Biochemist: Which surface does this 86-residue minibinder cover on its target, a MarR family winged helix-turn-helix transcriptional regulator from Williamsia?

The target sequence is MDDDTAIVADLFDHLVRAQILLWNAVDGRLRADHDLPLSWFEPMRVIASRDHARVRDIATTLLVTDGGASKLVDRIAAAGFLHRHRHPDDGRAAWLELSDSGRQVLAAAEASFHDELSRRLGSTMSADHIRELAGSLAILRTVAASAGSASADR

The starting binder is MLSFEELKELAEERILEVFKENEELREKFLKKLEEAASDIDAFFDFSEEFISAARKYAKKNVKDPKKLQFNLSNLGNHVYQFEAFQ

Computed backbone of the complex, before any changes:
């Protein structure tokens, strides 16, 4: 094993475990403060970030299936945090909107989300280091998303 | 990602762990898990009910609940992944 091979395996191992640790920490905080799963917080943020959000917007943003996103939306709606709307002339063009209570809980949860991450990351990482890491992860997302479009193209 | 059978096994393990000292809650949630075992949507509803109750119980009844609460979030993450890829 040379060092170059070990570096990429180490990167992958750290990424996977860091995601698990951070996910569980943030989920625990949101449930403690707001009785809100992180898995609901994420779709609600997508809905809040755009006009006439659709289930497909959740699926593409969060990298889940349309069916999975639709089931999450159903659960969040049943809790009273969002509404599905239908266009009068087009039964396929349904769109999503947060309810007033959904907007309120999302706003409160965003404060808890930021506080938990700041506490965990900020104790050992400077803002510049966090910014640099975020930039590297953004590049990684682009590289990972281009699977199947190999260097065969010029 | 865990299979549906593996999710049910994980949920059972968490019920036994959290409610080790409370037979009534343990048997209540084991029965609810059994009733939801063949219906994926019922299992999702069960899992959120269980996690919420288990976190509340652990906060009041366990001296250091942090590990149990971490494990409950981990269960929730596995359930979410399974639902998200239906």

Structural biologist: Its third and fourth helices cover a helical stretch of the target from L21 to R31, a loop at V64 and T65, and a basic patch at K71 and R75. Every structure and binding outcome here is computed, not measured.

Biochemist: Does binding survive D41->L in the binder?

Structural biologist: No, it is predicted to weaken drastically, with no reliable complex. D41 forms a salt bridge with target K71, and leucine cannot supply that charge. The starting design remains the running best.

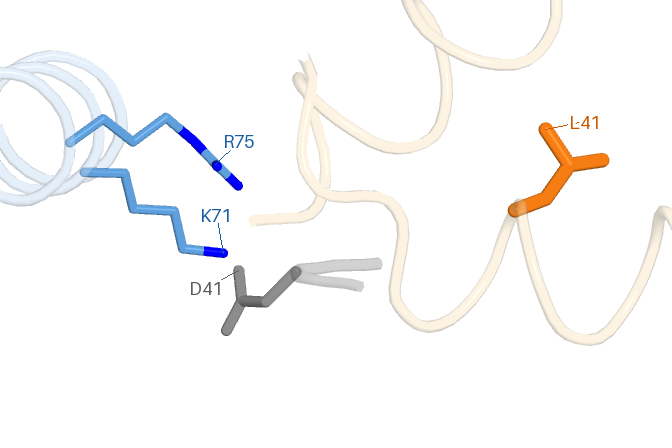
D41->L laid onto the earlier pose near target K71 and R75, with the old side chain gray, the new one orange and target residues blue. Only one of the repeated predictions is pictured each time, with dashes for its possible hydrogen bonds; the text counts only contacts that most of the models share.

Biochemist: Should N77->S with A84->Q go into affinity maturation?

Structural biologist: No; predicted binding collapses. N77 hydrogen-bonds to target W23, while A84 nestles against target V64 and bonds through its backbone to T65. Serine may be too short or glutamine too bulky, but no dependable pose emerges to tell us.

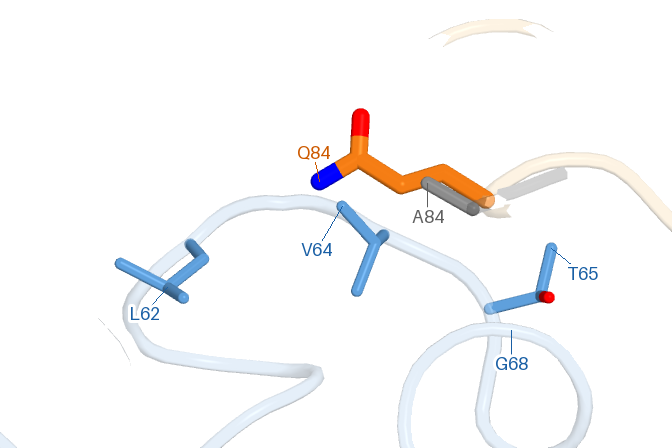
A84->Q laid onto the earlier pose near target V64 and T65.

Biochemist: Would N74->D with E83->L tighten or loosen the grip?

Structural biologist: Tighten it, by prediction, and this becomes the running best. Position 74 trades its hydrogen bond to target N24 for a glancing touch. L83 gives up a salt bridge to target R75 but lies against target K71 and L72, while binder D41 picks up R75. Leucine plausibly suits those greasy carbons, though the edits cannot be credited separately.

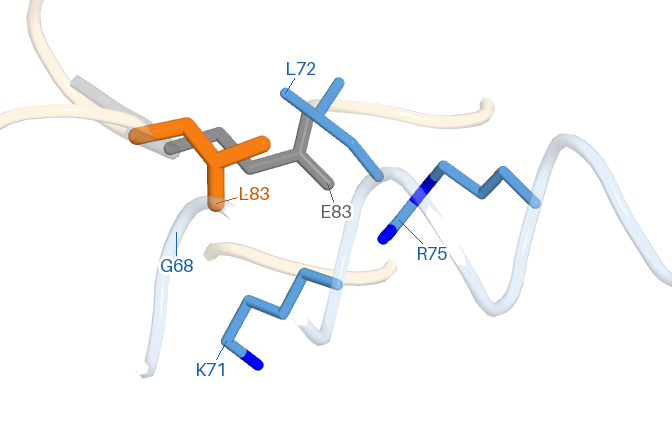
E83->L beside target K71, L72 and R75.

Biochemist: What does Y80->L do to complex formation?

Structural biologist: It is predicted to be strongly disfavoured, so Y80 stays. The ring reaches target W23, S39 and L72, a span that the smaller leucine probably cannot fill.

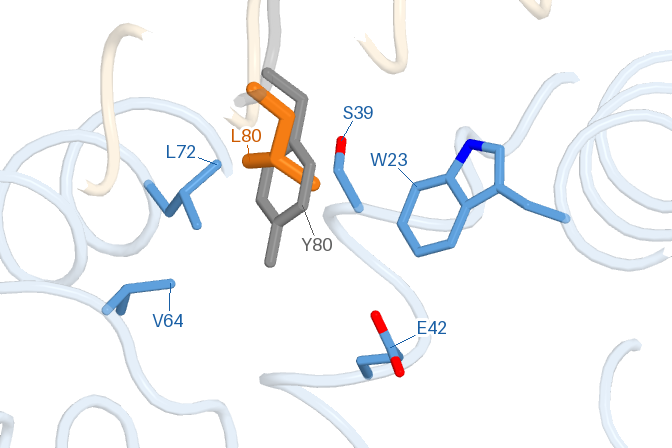
Y80->L among target W23, S39 and L72.

Biochemist: Does binding withstand L72->V, at the binder's own L72?

Structural biologist: No, it weakens greatly in the prediction, which cannot place the binder with confidence. L72 has no steady target contact, so it may instead support the binder's fold. We keep leucine.

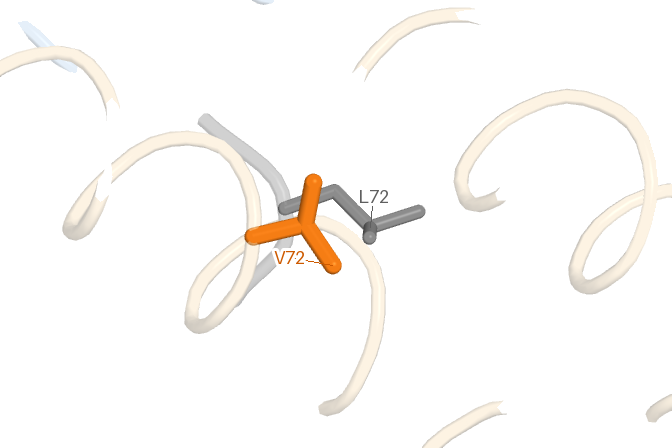
Binder L72->V, with no target residue close enough to draw.

Biochemist: Is V79->I with L83->E worth carrying forward?

Structural biologist: No; it seems to undermine predicted binding. Neither residue at 79 steadily touches the target. E83 regains the salt bridge to target R75 but loses contact with target L72, and binder D41 loses a backbone hydrogen bond to R75. That fits a preference for leucine without proving it.

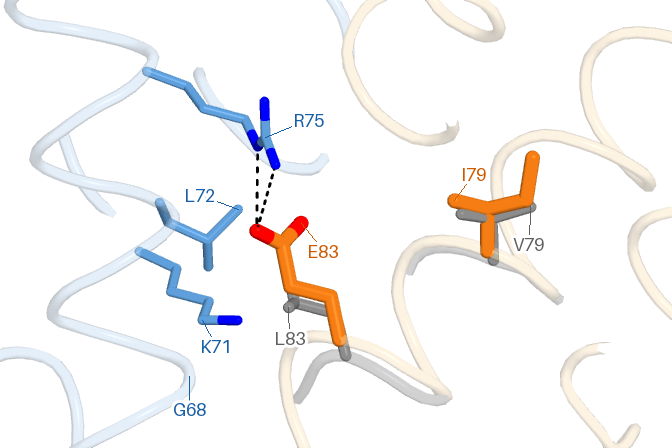
V79->I and L83->E, with target K71, L72 and R75.

Biochemist: Would E13->K firm up or relax the hold?

Structural biologist: Firm it up, in the model, making this the running best. Position 13, in the first helix, has no steady target contact before or after, so contacts do not explain the gain.

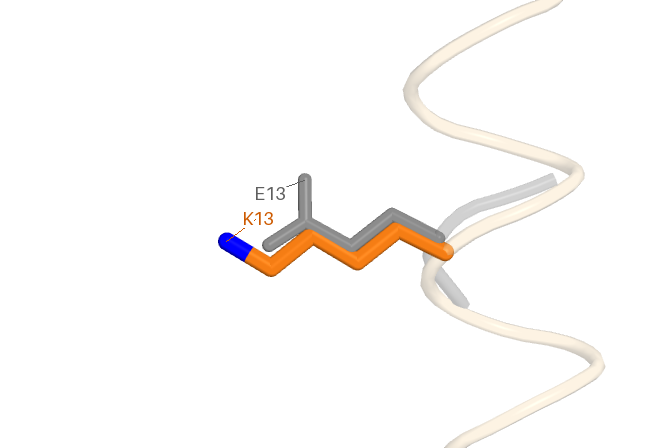
E13->K, with no target residue close enough to draw.

Biochemist: What is the outlook for the complex with D45->G and S73->T?

Structural biologist: It is predicted to be heavily disfavoured, with no trustworthy pose, so both are dropped. Glycine removes the salt bridge to target R75 and may loosen the helix. S73 hydrogen-bonds to target D27 and the G28 backbone, where an added methyl could crowd it. Either could be responsible.

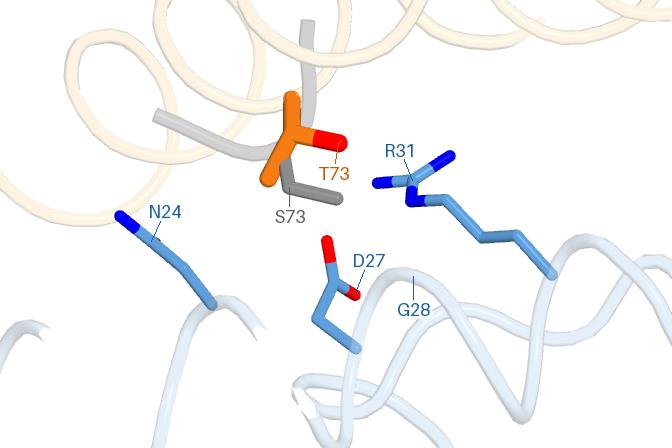
S73->T near target N24, D27 and G28.

Biochemist: Does binding survive L72->I with L83->E?

Structural biologist: No, predicted binding falls sharply, and neither is kept. E83 again pairs with target R75, while binder D41 loses that partner and S73 its bond to target G28. I72 makes no steady target contact, but like valine it branches close to the backbone, which may suit this helix poorly.

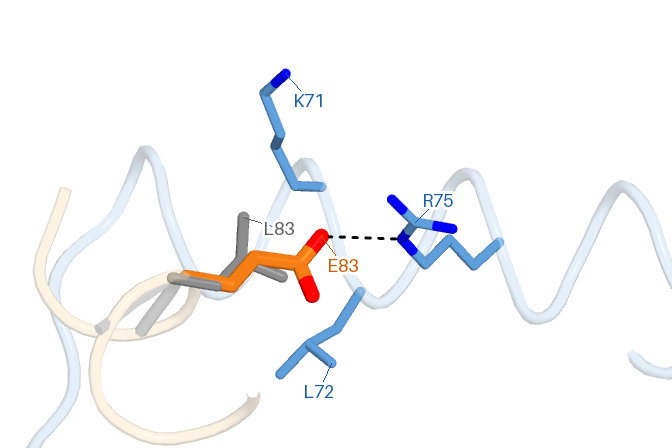
L83->E beside target K71, L72 and R75.

Biochemist: Should E48->W with D74->S advance?

Structural biologist: No; it seems to damage modelled binding badly. W48 exchanges a salt bridge with target R31 for contact with target P37, while position 74 still only grazes target N24. Hydrogen bonds from binder S73 and N77 disappear, perhaps because the bulky ring shifts the docking.

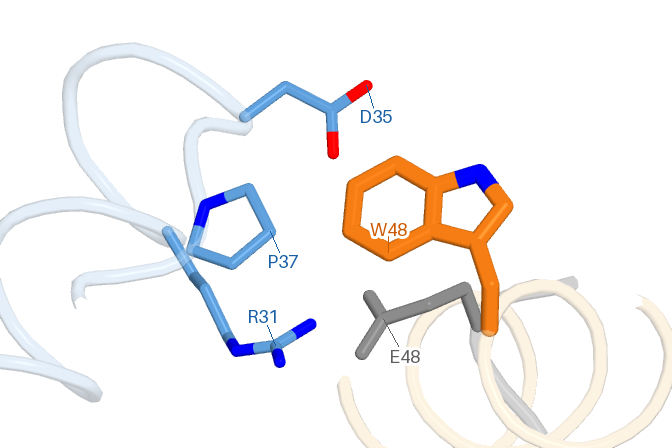
E48->W near target R31, D35 and P37.

Biochemist: Would R55->F tighten or loosen the grip?

Structural biologist: The expected grip tightens, and this is the new running best. Arginine hydrogen-bonds to the target's G28 backbone but sits beside its R31, a like charge. Phenylalanine lies across G28, R31 and A32, where glycine probably leaves room for a flat ring. Binder S52 also gains a hydrogen bond, and K56 a salt bridge, to target D35.

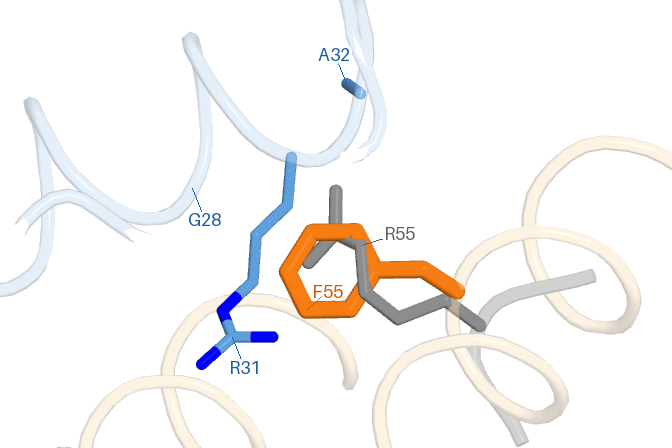
R55->F beside target G28, R31 and A32.

Biochemist: How does complex formation respond to N77->Q with L83->F?

Structural biologist: It is predicted to be about unaffected, so the running best stands. Q77 still rests against target W23 but hydrogen-bonds to target Q19 and N24 instead. F83 extends from target K71 to L72 and R75, while binder D41 loses its R75 salt bridge. Gains and losses may cancel.

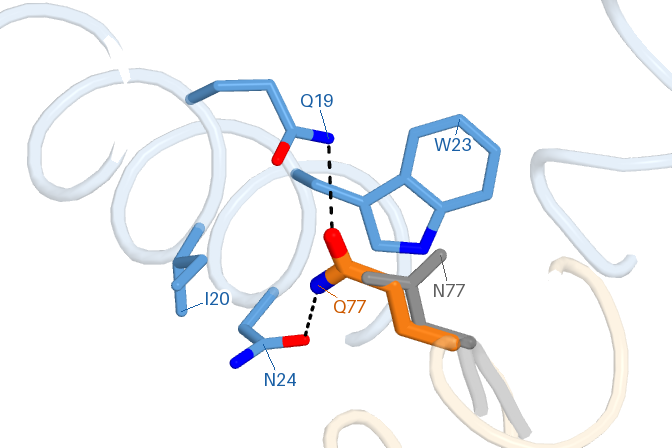
N77->Q among target Q19, W23 and N24.

Biochemist: Does binding come through A36->S with D74->N intact?

Structural biologist: No, it is predicted to weaken, so both are set aside. Position 36 has no steady target contact, and 74 merely brushes target N24 either way. The contacts offer no explanation.

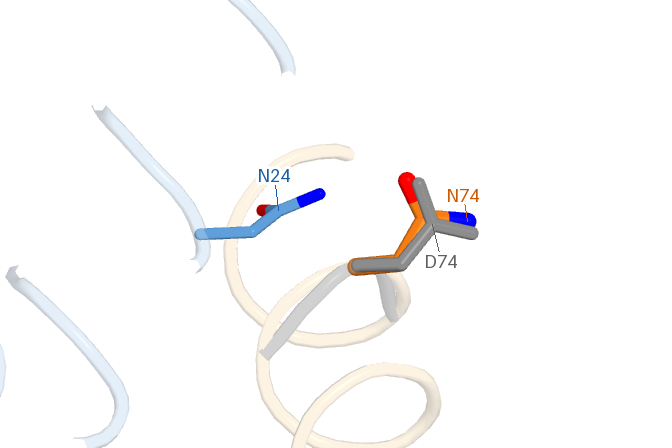
D74->N beside target N24.

Biochemist: Should D41->E with S52->K go into affinity maturation?

Structural biologist: No; it seems to reduce predicted binding. E41 keeps the salt bridges to target K71 and R75, and binder E48 also reaches R75. K52 replaces serine's hydrogen bond to target D35 with a salt bridge, but binder K56 loses its own, suggesting that the lysines compete.

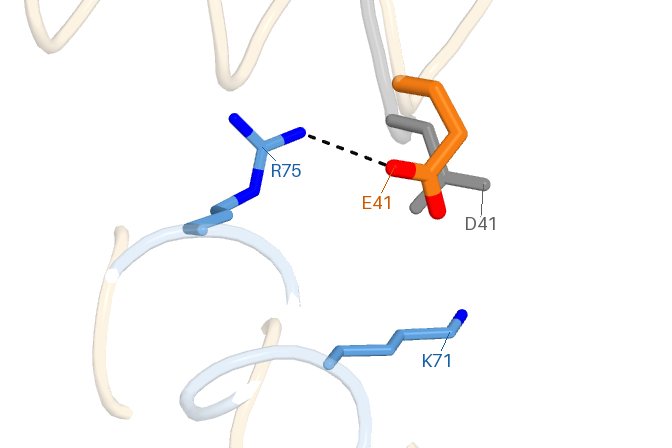
D41->E beside target K71 and R75.

Biochemist: Would E48->L with F70->Q strengthen or slacken the hold?

Structural biologist: Slacken it, by prediction, so neither is adopted. E48 has no steady contact by now, and leucine reaches target W40 and R75. However, F70 covers target L21 and N24, whereas glutamine just skims N24, and polar links from binder D41, S73 and N77 are lost. Losing the ring may outweigh the new packing.

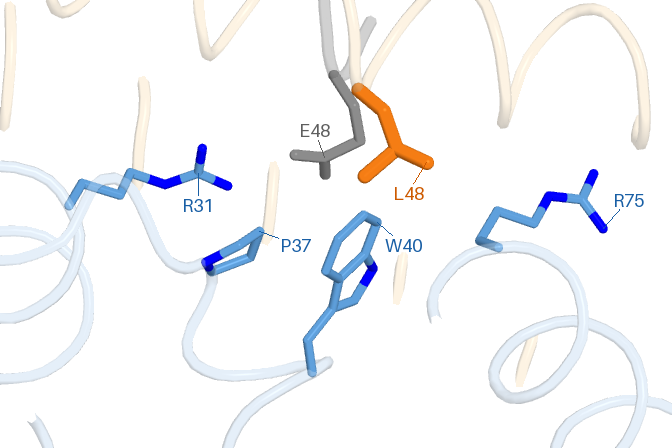
E48->L near target W40 and R75.

Biochemist: What do you expect of the complex with F55->K?

Structural biologist: It is predicted to be strongly disfavoured, with no credible pose, and F55 stays. Lysine removes the ring from target G28 and A32 and returns positive charge beside R31. Arginine probably fares better than lysine through its flat end and backbone hydrogen bond.

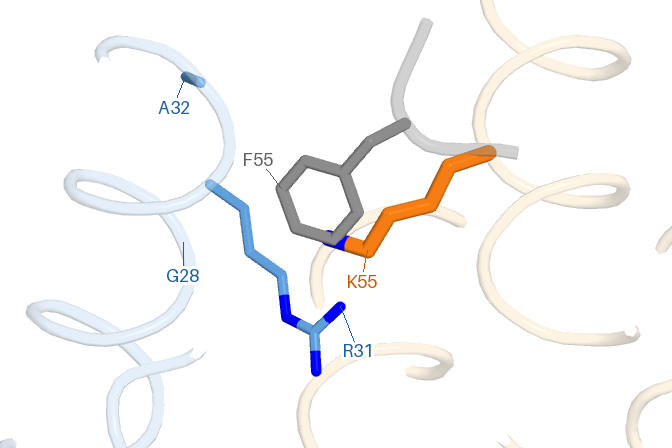
F55->K beside target G28, R31 and A32.

Biochemist: Does binding survive I51->D with S52->N?

Structural biologist: No, the modelled binding falls apart, and both are discarded. I51 leans on target R31, and S52 hydrogen-bonds to target D35. Aspartate sacrifices hydrophobic contact and might repel D35, though asparagine could share the blame.

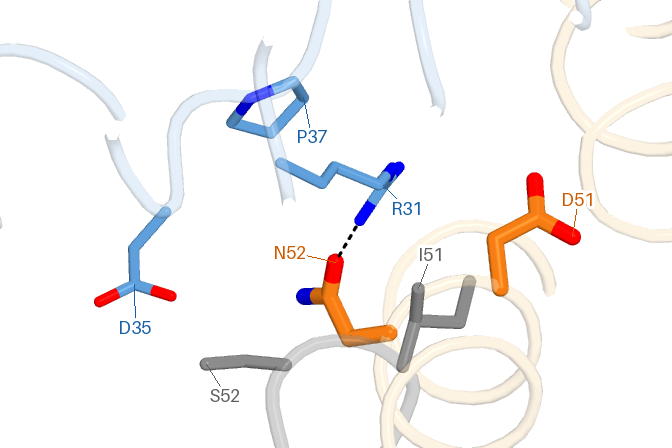
I51->D and S52->N near target R31, D35 and P37.

Biochemist: Which design is best overall, and what does this target want?

Structural biologist: The best carries E13->K, R55->F, N74->D and E83->L, and is predicted to bind far better than the start, with a confidently modelled interface.

Its sequence is MLSFEELKELAEKRILEVFKENEELREKFLKKLEEAASDIDAFFDFSEEFISAAFKYAKKNVKDPKKLQFNLSDLGNHVYQFLAFQ

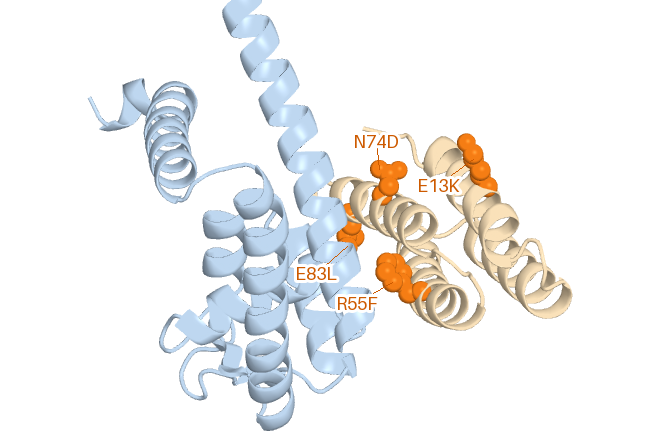
The final complex, with the target pale blue, the binder pale orange and side chains that differ from the start as orange spheres.

The predictions favor acidic binder residues at 41 and 45 facing target K71 and R75, and aromatic rings at 55 over target G28 and A32, at 70 against L21, and at 80 beside W23. They favor hydrophobic side chains at 51 and 83, S52 and K56 facing target D35, an amide at 77, and small residues at 73 and 84, although those preferences rest on paired edits. K13, L72 and D74 are worth retaining despite little or no target contact.

They argue against removing the charge at 41, shrinking the ring at 80, or putting lysine at 55 or valine at 72. Be wary, too, of a new salt bridge that only takes a neighbour's partner.